Interviewer: The target is a bacterial ACT domain-containing protein.

Target sequence: MKQWFALSAIGADRPGIVADLATLIYECDCNLEDSSMTLLGSEFAVLLLLTGEGEGVEQRLSAACKRLEWEKRLTVFFRPLAGAPVPFGARHHASGYELQAVGVDKAGIVAKVARCLAERQININEMRTQSRPEPGSGTPIYTMQISMDVPAGTDVAGLRRELESIAAALRIEITLQPEREP

Starting binder: SSSFREDFFEFLERAFDKLKKNGVNSEDAAELLAALFLQFESFFGGADSSSFFDEFMDKFFSRS

Predicted structure:
């Protein structure tokens, strides 16, 4: 019987961390069904959706997660799931979009943008943030870039209007564009 | 046993404290956790996603 697991890890980004995760998956006889990884400075966060079969797979994964925490100094979350997650099992045709937010004040950007996307059940593929000094003035400029899948039938015009309202309230610039097409 | 959501929040709290102990400022730590939270909601979100999101924001962004 196929078993489903959630695994998440946070820690310092260093050579071999992806290999350590891949080794864990392989040695526990699991398959990686989906993953999402975020890098912020020298830190990383990852969420993995795994499946495995046979007796003892949960126990082997649990033991491997403890070893990962101790030996690789990661903070790890591990839970067996009752079955395939509903959002994963209901994946649908979607169009790729990129969102960029730019401003000098990052307070509230994540909160308001995330709520806006979650209300529309938009899947986030990747999120990257940076703070860089503006050429000339040296003023820190915060940027956030999100790659996302927008479900077919989503009211994109309504999404743009809400993002414009957020941008005005926070005095930042937000753009939403289709991902570059071949 | 604990709920799946509560276990995830405990993990986020542990990760937040460890990031700060390792010299990551509170804003960067909260931002990394927000990215992970959004990934979690993408994989596991349900009918109460808005309430769950409010709980996350109250815990990690209103407490510096």
């Amino acid at each position: 019987m196929k078993q489903w697991f959630a695994l998440s890890a946070i820690g310092a980004d260093r050579p071999g961390i992806v290999a350590d995760l891949a080794t864990l998956i392989y040695e526990c006889d699991c398959n990686l069904e989906d993953s999402s990884m975020t890098l912020l400075g020298s830190e990383f966060a990852v969420l993995l959706l795994l499946t495995g079969e046979g007796e003892g797979v949960e126990q082997r994964l649990s033991a491997a997660c403890k070893r990962l925490e101790w030996e690789k100094r990661l903070t790890v979350f591990f839970r067996p799931l009752a079955g395939a997650p509903v959002p994963f099992g209901a994946r649908h045709h979607a169009s790729g979009y990129e969102l960029q937010a730019v401003g000098v004040d990052k307070a509230g950007i994540v909160a308001k943008v995330a709520r806006c996307l979650a209300e529309r059940q938009i899947n986030i593929n990747e999120m990257r943030t940076q703070s860089r000094p503006e050429p000339g003035s040296g003023t820190p400029i915060y940027t956030m870039q999100i790659s996302m899948d927008v479900p077919a039938g989503t009211d994109v015009a309504g999404l743009r209007r809400e993002l414009e309202s957020i941008a005005a309230a926070l005095r930042i610039e937000i753009t939403l564009q289709p991902e570059r097409e071949p | 046993s604990s709920s799946f959501r509560e276990d995830f929040f405990e993990f986020l709290e542990r990760a937040f404290d460890k990031l700060k102990k390792n010299g990551v400022n509170s804003e960067d730590a909260a931002e990394l956790l927000a990215a992970l939270f959004l990934q979690f909601e993408s994989f596991f979100g349900g009918a109460d996603s808005s309430s769950f999101f409010d709980e996350f924001m109250d815990k990690f962004f209103s407490r510096s």

Designer: All structures and effects on binding here are computed predictions, not measurements.

Interviewer: The first design puts Q39H in the binder's second helix. What happens?

Designer: It is predicted to diminish binding. The glutamine hydrogen-bonds to the target's S36 and T38. Histidine stays against target S36 and L47, but trades those bonds for one to the backbone of target I124. Its rigid ring may adapt less well to this polar spot than a flexible amide. The starting binder remains the working design.

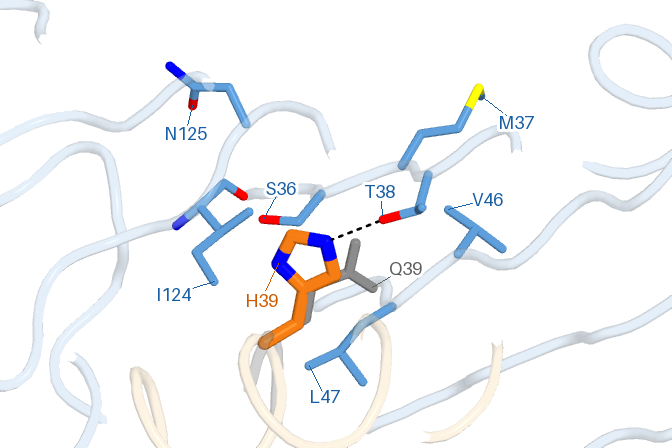
Q39H near target S36, T38, L47 and I124, with the old side chain gray, the new one orange and target residues blue. The close-ups each come from a single predicted structure, whose polar contacts are dashed; the discussion ignores those that don't recur across predictions.

Interviewer: What about F11Y, in the first helix?

Designer: That is predicted to boost binding greatly. The phenylalanine lies against the target's S8, I10, T75, V76 and F77. Tyrosine keeps all of that and adds hydrogen bonds to the side chain of target S8 and the backbone of S8 and A9. The site seems to suit a ring tipped with a hydroxyl, which can satisfy polar groups on the strand. Although binder D28 loses a salt bridge to target K106, this becomes the working design.

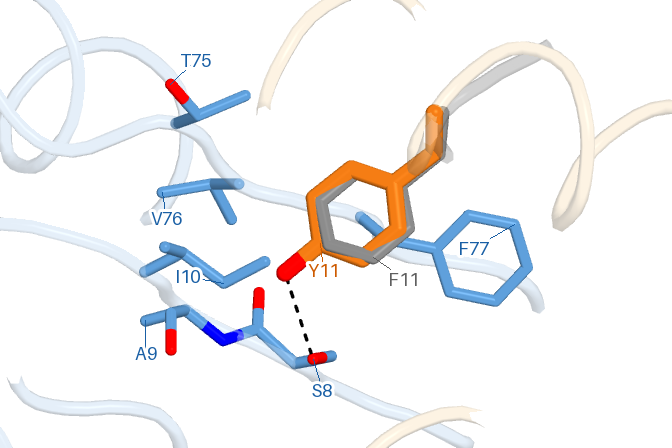
F11Y among target S8, A9, I10, T75, V76 and F77.

Interviewer: How do F4Q and V24S fare together?

Designer: The predicted effect is strongly negative. In the first helix, binder F4 covers the target's A6, F77, R79 and L81, whereas glutamine touches only R79. In the binder's loop, serine replaces valine's nonpolar contact with target E43 by a hydrogen bond. Binder Y11 also loses its bond to the backbone of target S8. Uncovering a largely hydrophobic patch is a plausible cause, but the two mutations can't be judged separately. Neither is kept.

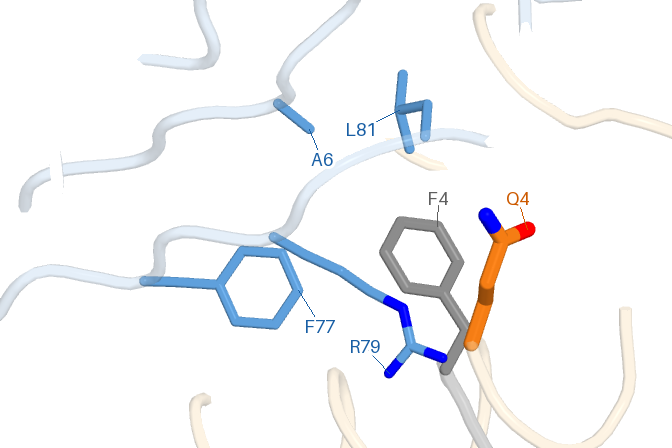
F4Q beside target A6, F77, R79 and L81.

Interviewer: And F4L alone?

Designer: Predicted binding is essentially unchanged. Leucine no longer reaches the target's A6, but still meets F77, R79 and L81. That suggests the position needs hydrophobic bulk more than an aromatic ring as such. The working design retains F4.

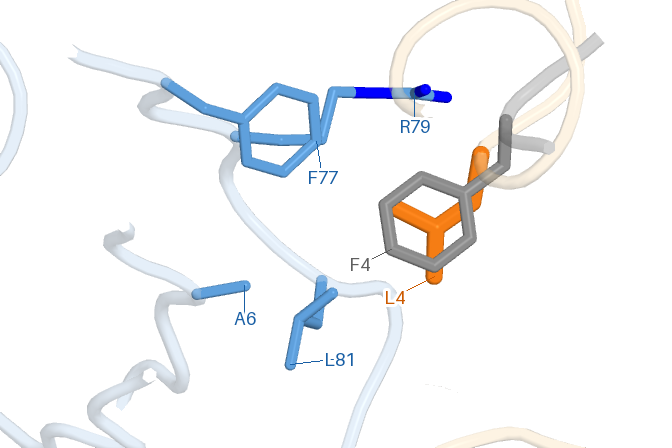
F4L with target A6, F77, R79 and L81.

Interviewer: What comes of L38Y with F43R, both in the second helix?

Designer: The pair is expected to help. Binder L38 touches the target's A114 and I124, while tyrosine spreads along a target helix, over A111, A114, R115 and A118. Binder F43 sits in a partly polar area that includes target D34, S35, S36, L47, L49 and R91. Arginine gives up the leucine contacts, forms a salt bridge with D34 and rests against target N123, though it comes close to the like charge of R91.

Elsewhere, binder E31 gains hydrogen bonds to the backbone of target V110 and A111, and binder Q39 loses its bonds to target S36 and T38. Broader helix coverage and the new charge pair could both contribute, so neither mutation gets sole credit. Both join Y11 in the working design.

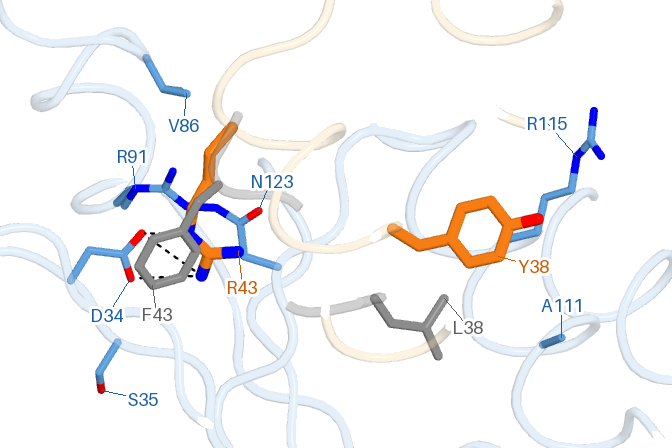
L38Y and F43R, with target D34, R91, A111, R115 and N123.

Interviewer: What does Q39H do in this new setting?

Designer: It is expected to hurt here too. The glutamine now hydrogen-bonds to the backbone of the target's I122 and I124. Histidine keeps the I124 bond and adds one to target T38, but loses the I122 bond and the contact with target N123. Binder E31 also lets go of the target's A111 backbone. No single lost bond explains both histidine results, so glutamine may simply fit the site better. Q39 stays.

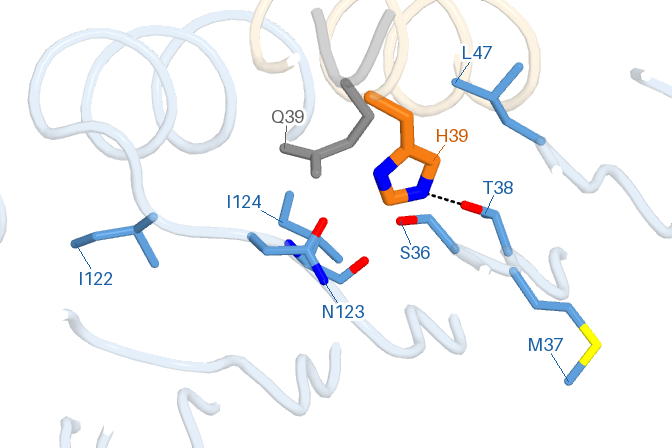
Q39H near target S36, T38, L47, I122, N123 and I124.

Interviewer: Staying in the second helix, what about L32R?

Designer: It is predicted to diminish binding sharply. The leucine nestles among the target's T38, L40, F44 and A45, and arginine retains only L40. Binder L19 also loses target I10, and binder Y11 loses its bond to the target's S8 backbone. A long, charged side chain probably can't settle into this mostly nonpolar spot and disturbs the fit around it. The working design keeps leucine.

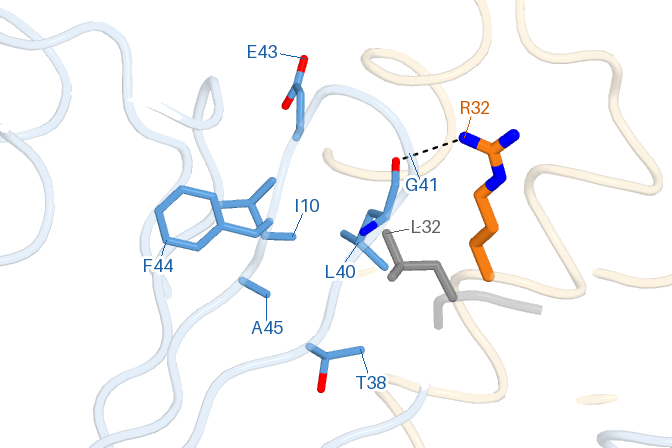
L32R with target T38, L40, F44 and A45.

Interviewer: And S42A, further along that helix?

Designer: The predicted effect is neutral. Serine touches the target's A118 and hydrogen-bonds to N123, while alanine keeps only the A118 contact. That bond apparently adds little, perhaps because water can satisfy the same groups. With nothing gained, S42 remains.

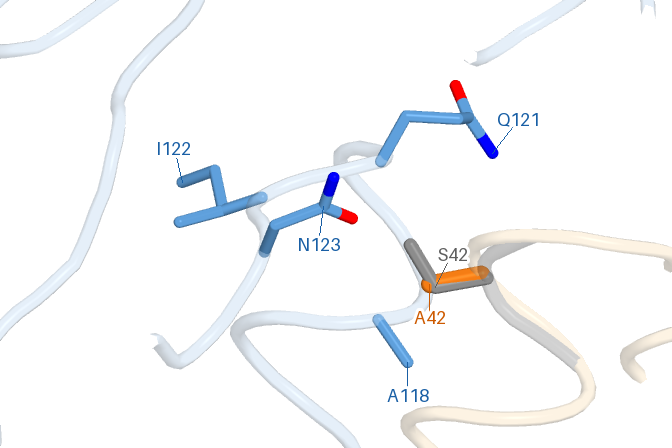
S42A beside target A118 and N123.

Interviewer: What happens with V24W in the loop?

Designer: It is expected to hurt a great deal. Valine touches only the target's E43. Tryptophan keeps that contact, adds a hydrogen bond to it and reaches target L40. However, binder D28 loses target L40, binder L32 loses target F44, and binder E31 loses its bond to the target's A111 backbone. My inference is that the large ring makes its contacts at the expense of the second helix. It is not carried forward.

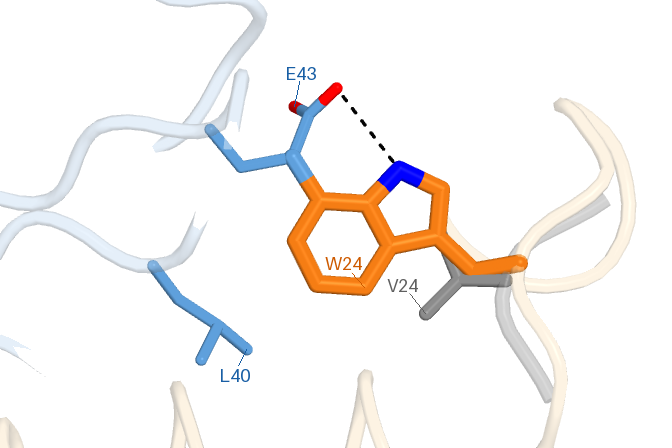
V24W next to target L40 and E43.

Interviewer: How does E31Y, in the second helix, compare with the working design?

Designer: Its predicted effect is negative. The glutamate hydrogen-bonds to the target backbone at G108, I109, V110 and A111, where a loop turns into a helix. A carboxylate suits such a place, since the first turn of a helix has unpaired backbone NH groups. Tyrosine touches target L40, K106, A107 and V110 but makes none of those bonds, and binder A34 and Y38 both lose target A111. The added surface doesn't seem to compensate, so E31 stays.

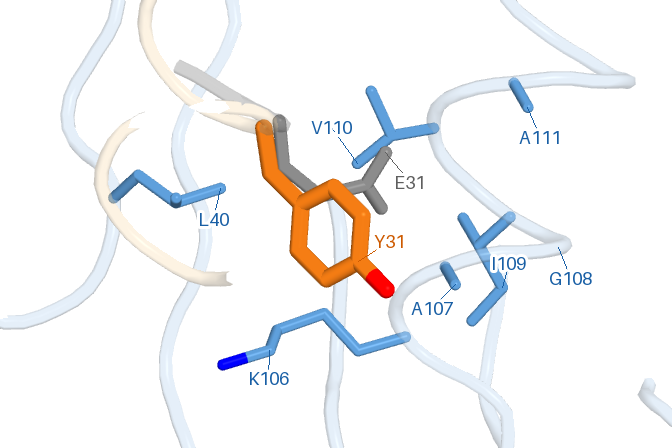
E31Y by target L40 and the stretch from K106 to A111.

Interviewer: What about L19Y, in the first helix?

Designer: That is predicted to diminish binding. Leucine rests against the target's I10. Tyrosine does too, and also touches and hydrogen-bonds to target E43. Meanwhile binder V24 loses E43, binder L32 loses target F44, and binder E31 loses its bond to the target's A111 backbone. As with V24W, a larger residue reaching E43 may displace its neighbors. The working design is unchanged.

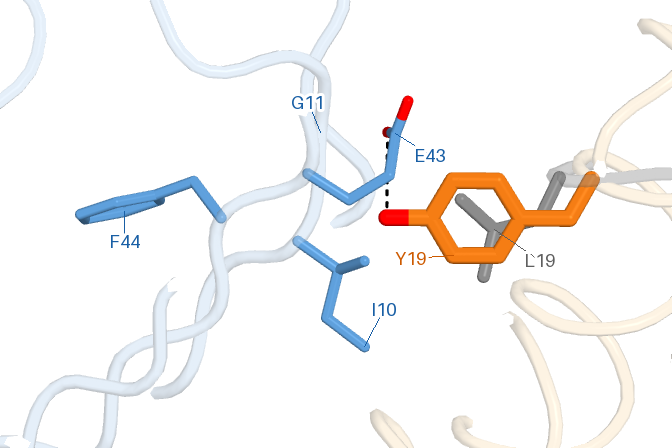
L19Y near target I10 and E43.

Interviewer: And A15I, a turn earlier?

Designer: The predicted effect is severely negative. Alanine sits against the target's I10, but with isoleucine the binder can't be placed reliably, so there are no new contacts to interpret. Possibly the gap has room for little more than a methyl group, and a branched side chain pushes the helix away. A15 is retained.

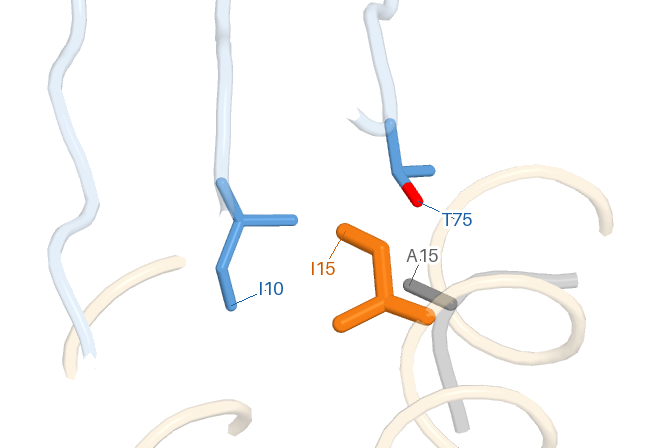
A15I with target I10 and T75.

Interviewer: What does Y11R do?

Designer: It is expected to hurt badly. The tyrosine fills its site and hydrogen-bonds to the target's S8 side chain and the backbone of S8, A9 and T75. Arginine manages only a bond to the backbone of target V76 and contact with F77. Binder F4 also comes away from target A6, F77 and L81, which suggests the first helix shifts. Hydrogen-bonding ability seems insufficient without the ring's shape, and Y11 stays.

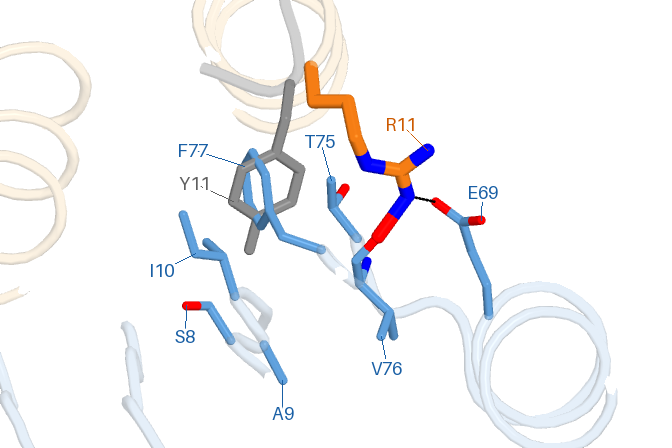
Y11R among target S8, A9, I10, T75, V76 and F77.

Interviewer: How about D28R together with Q39H?

Designer: The combination is predicted to diminish binding. At binder position 28, in the second helix, arginine keeps aspartate's contact with the target's L40 and adds a salt bridge to D105. Histidine bonds to target T38 but loses glutamine's bonds to the backbone of target I122 and I124. Since Q39H alone is unfavorable, it could account for the result, leaving the worth of D28R unknown. Neither enters the working design.

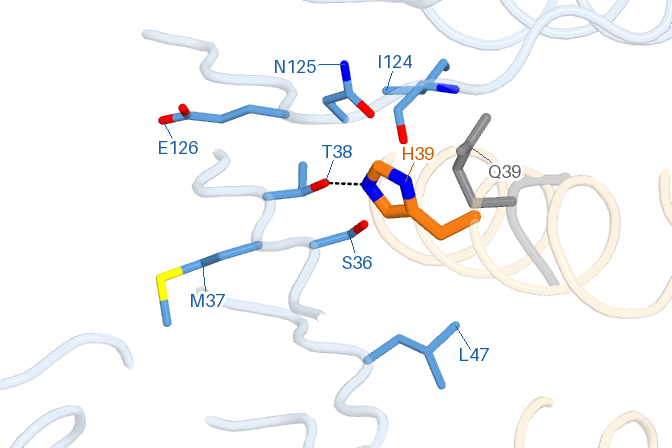
Q39H near target S36, T38, L47 and I124.

Interviewer: What is the outcome for E31F?

Designer: The mutation is expected to hurt. Phenylalanine meets the target's L40, K106, V110, T129 and M144, but its side chain can't make glutamate's hydrogen bonds to the backbone from G108 to A111. Binder A34 and Y38 again lose target A111. Both aromatic replacements behave alike, which points to those backbone bonds mattering more than extra nonpolar contact. The glutamate is kept.

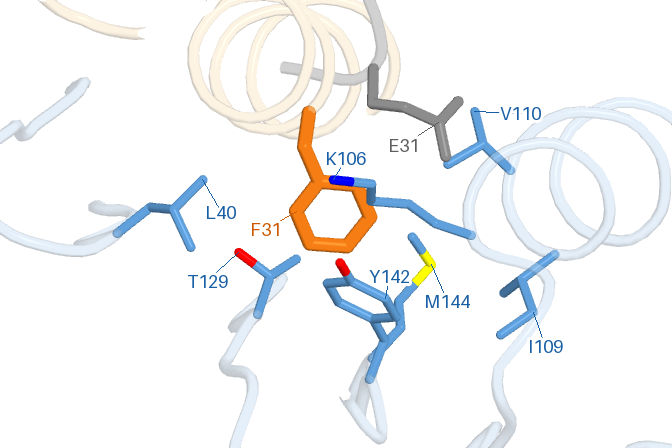
E31F with target L40, K106, V110, T129 and M144.

Interviewer: And Y11F combined with Q39H?

Designer: The predicted effect is strongly negative. No dependable bound arrangement emerges, so the new contacts are unknown. Phenylalanine lacks the hydroxyl that links binder Y11 to the target's S8, A9 and T75, and histidine replaces the amide that binds the backbone of target I122 and I124. Weakening both helices' attachments at once may be too much, though this design can't apportion the loss. Both mutations are dropped.

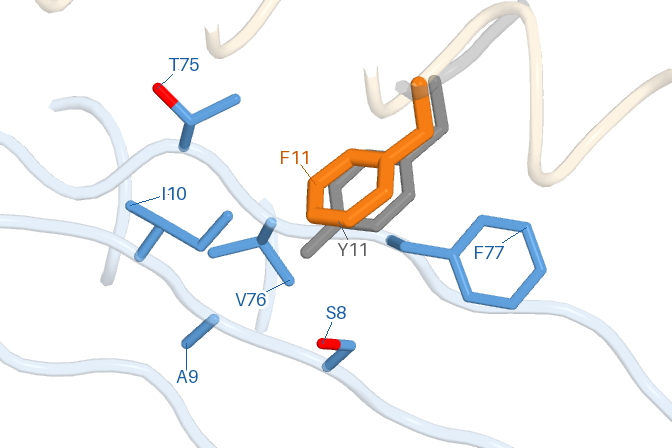
Y11F among target S8, A9, I10, T75, V76 and F77.

Interviewer: Which design is best overall?

Designer: The one carrying F11Y, L38Y and F43R. It is predicted to bind far better than the starting binder, and its interface is modelled with confidence.

Final binder: SSSFREDFFEYLERAFDKLKKNGVNSEDAAELLAALFYQFESRFGGADSSSFFDEFMDKFFSRS

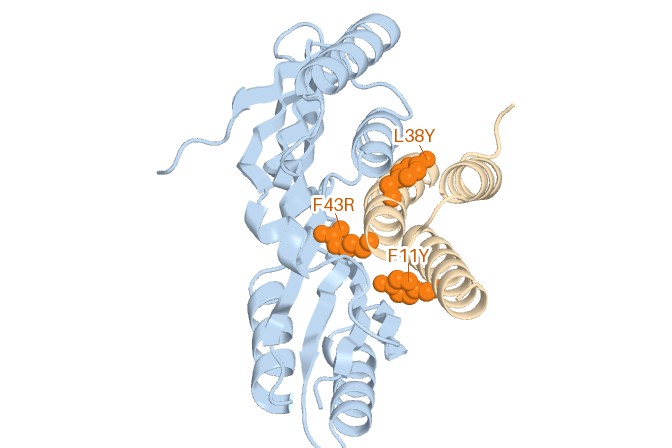
The final complex, with the target pale blue, the binder pale orange and the side chains that differ from the start as orange spheres.

Interviewer: What does this target want from a binder?

Designer: In the binder's first helix, the predictions favor tyrosine at 11, with its ring against the target's I10 and F77 and its hydroxyl bonded to the strand at S8 and A9. They also favor a hydrophobic residue at 4, either phenylalanine or leucine, a small one at 15, and leucine over tyrosine at 19.

In the second helix, they favor glutamate at 31 for the backbone at the start of a target helix, leucine at 32 for the nonpolar patch, and glutamine at 39. Tyrosine at 38 along that target helix and arginine at 43 beside target D34 are favored as a pair. Position 42 accepts serine or alanine.

They argue against arginine at binder positions 11 and 32, aromatic rings at 31, histidine at 39, and extra bulk at 15, 19 and 24. A new contact is no promise of better predicted binding when it comes at the cost of those its neighbors already make.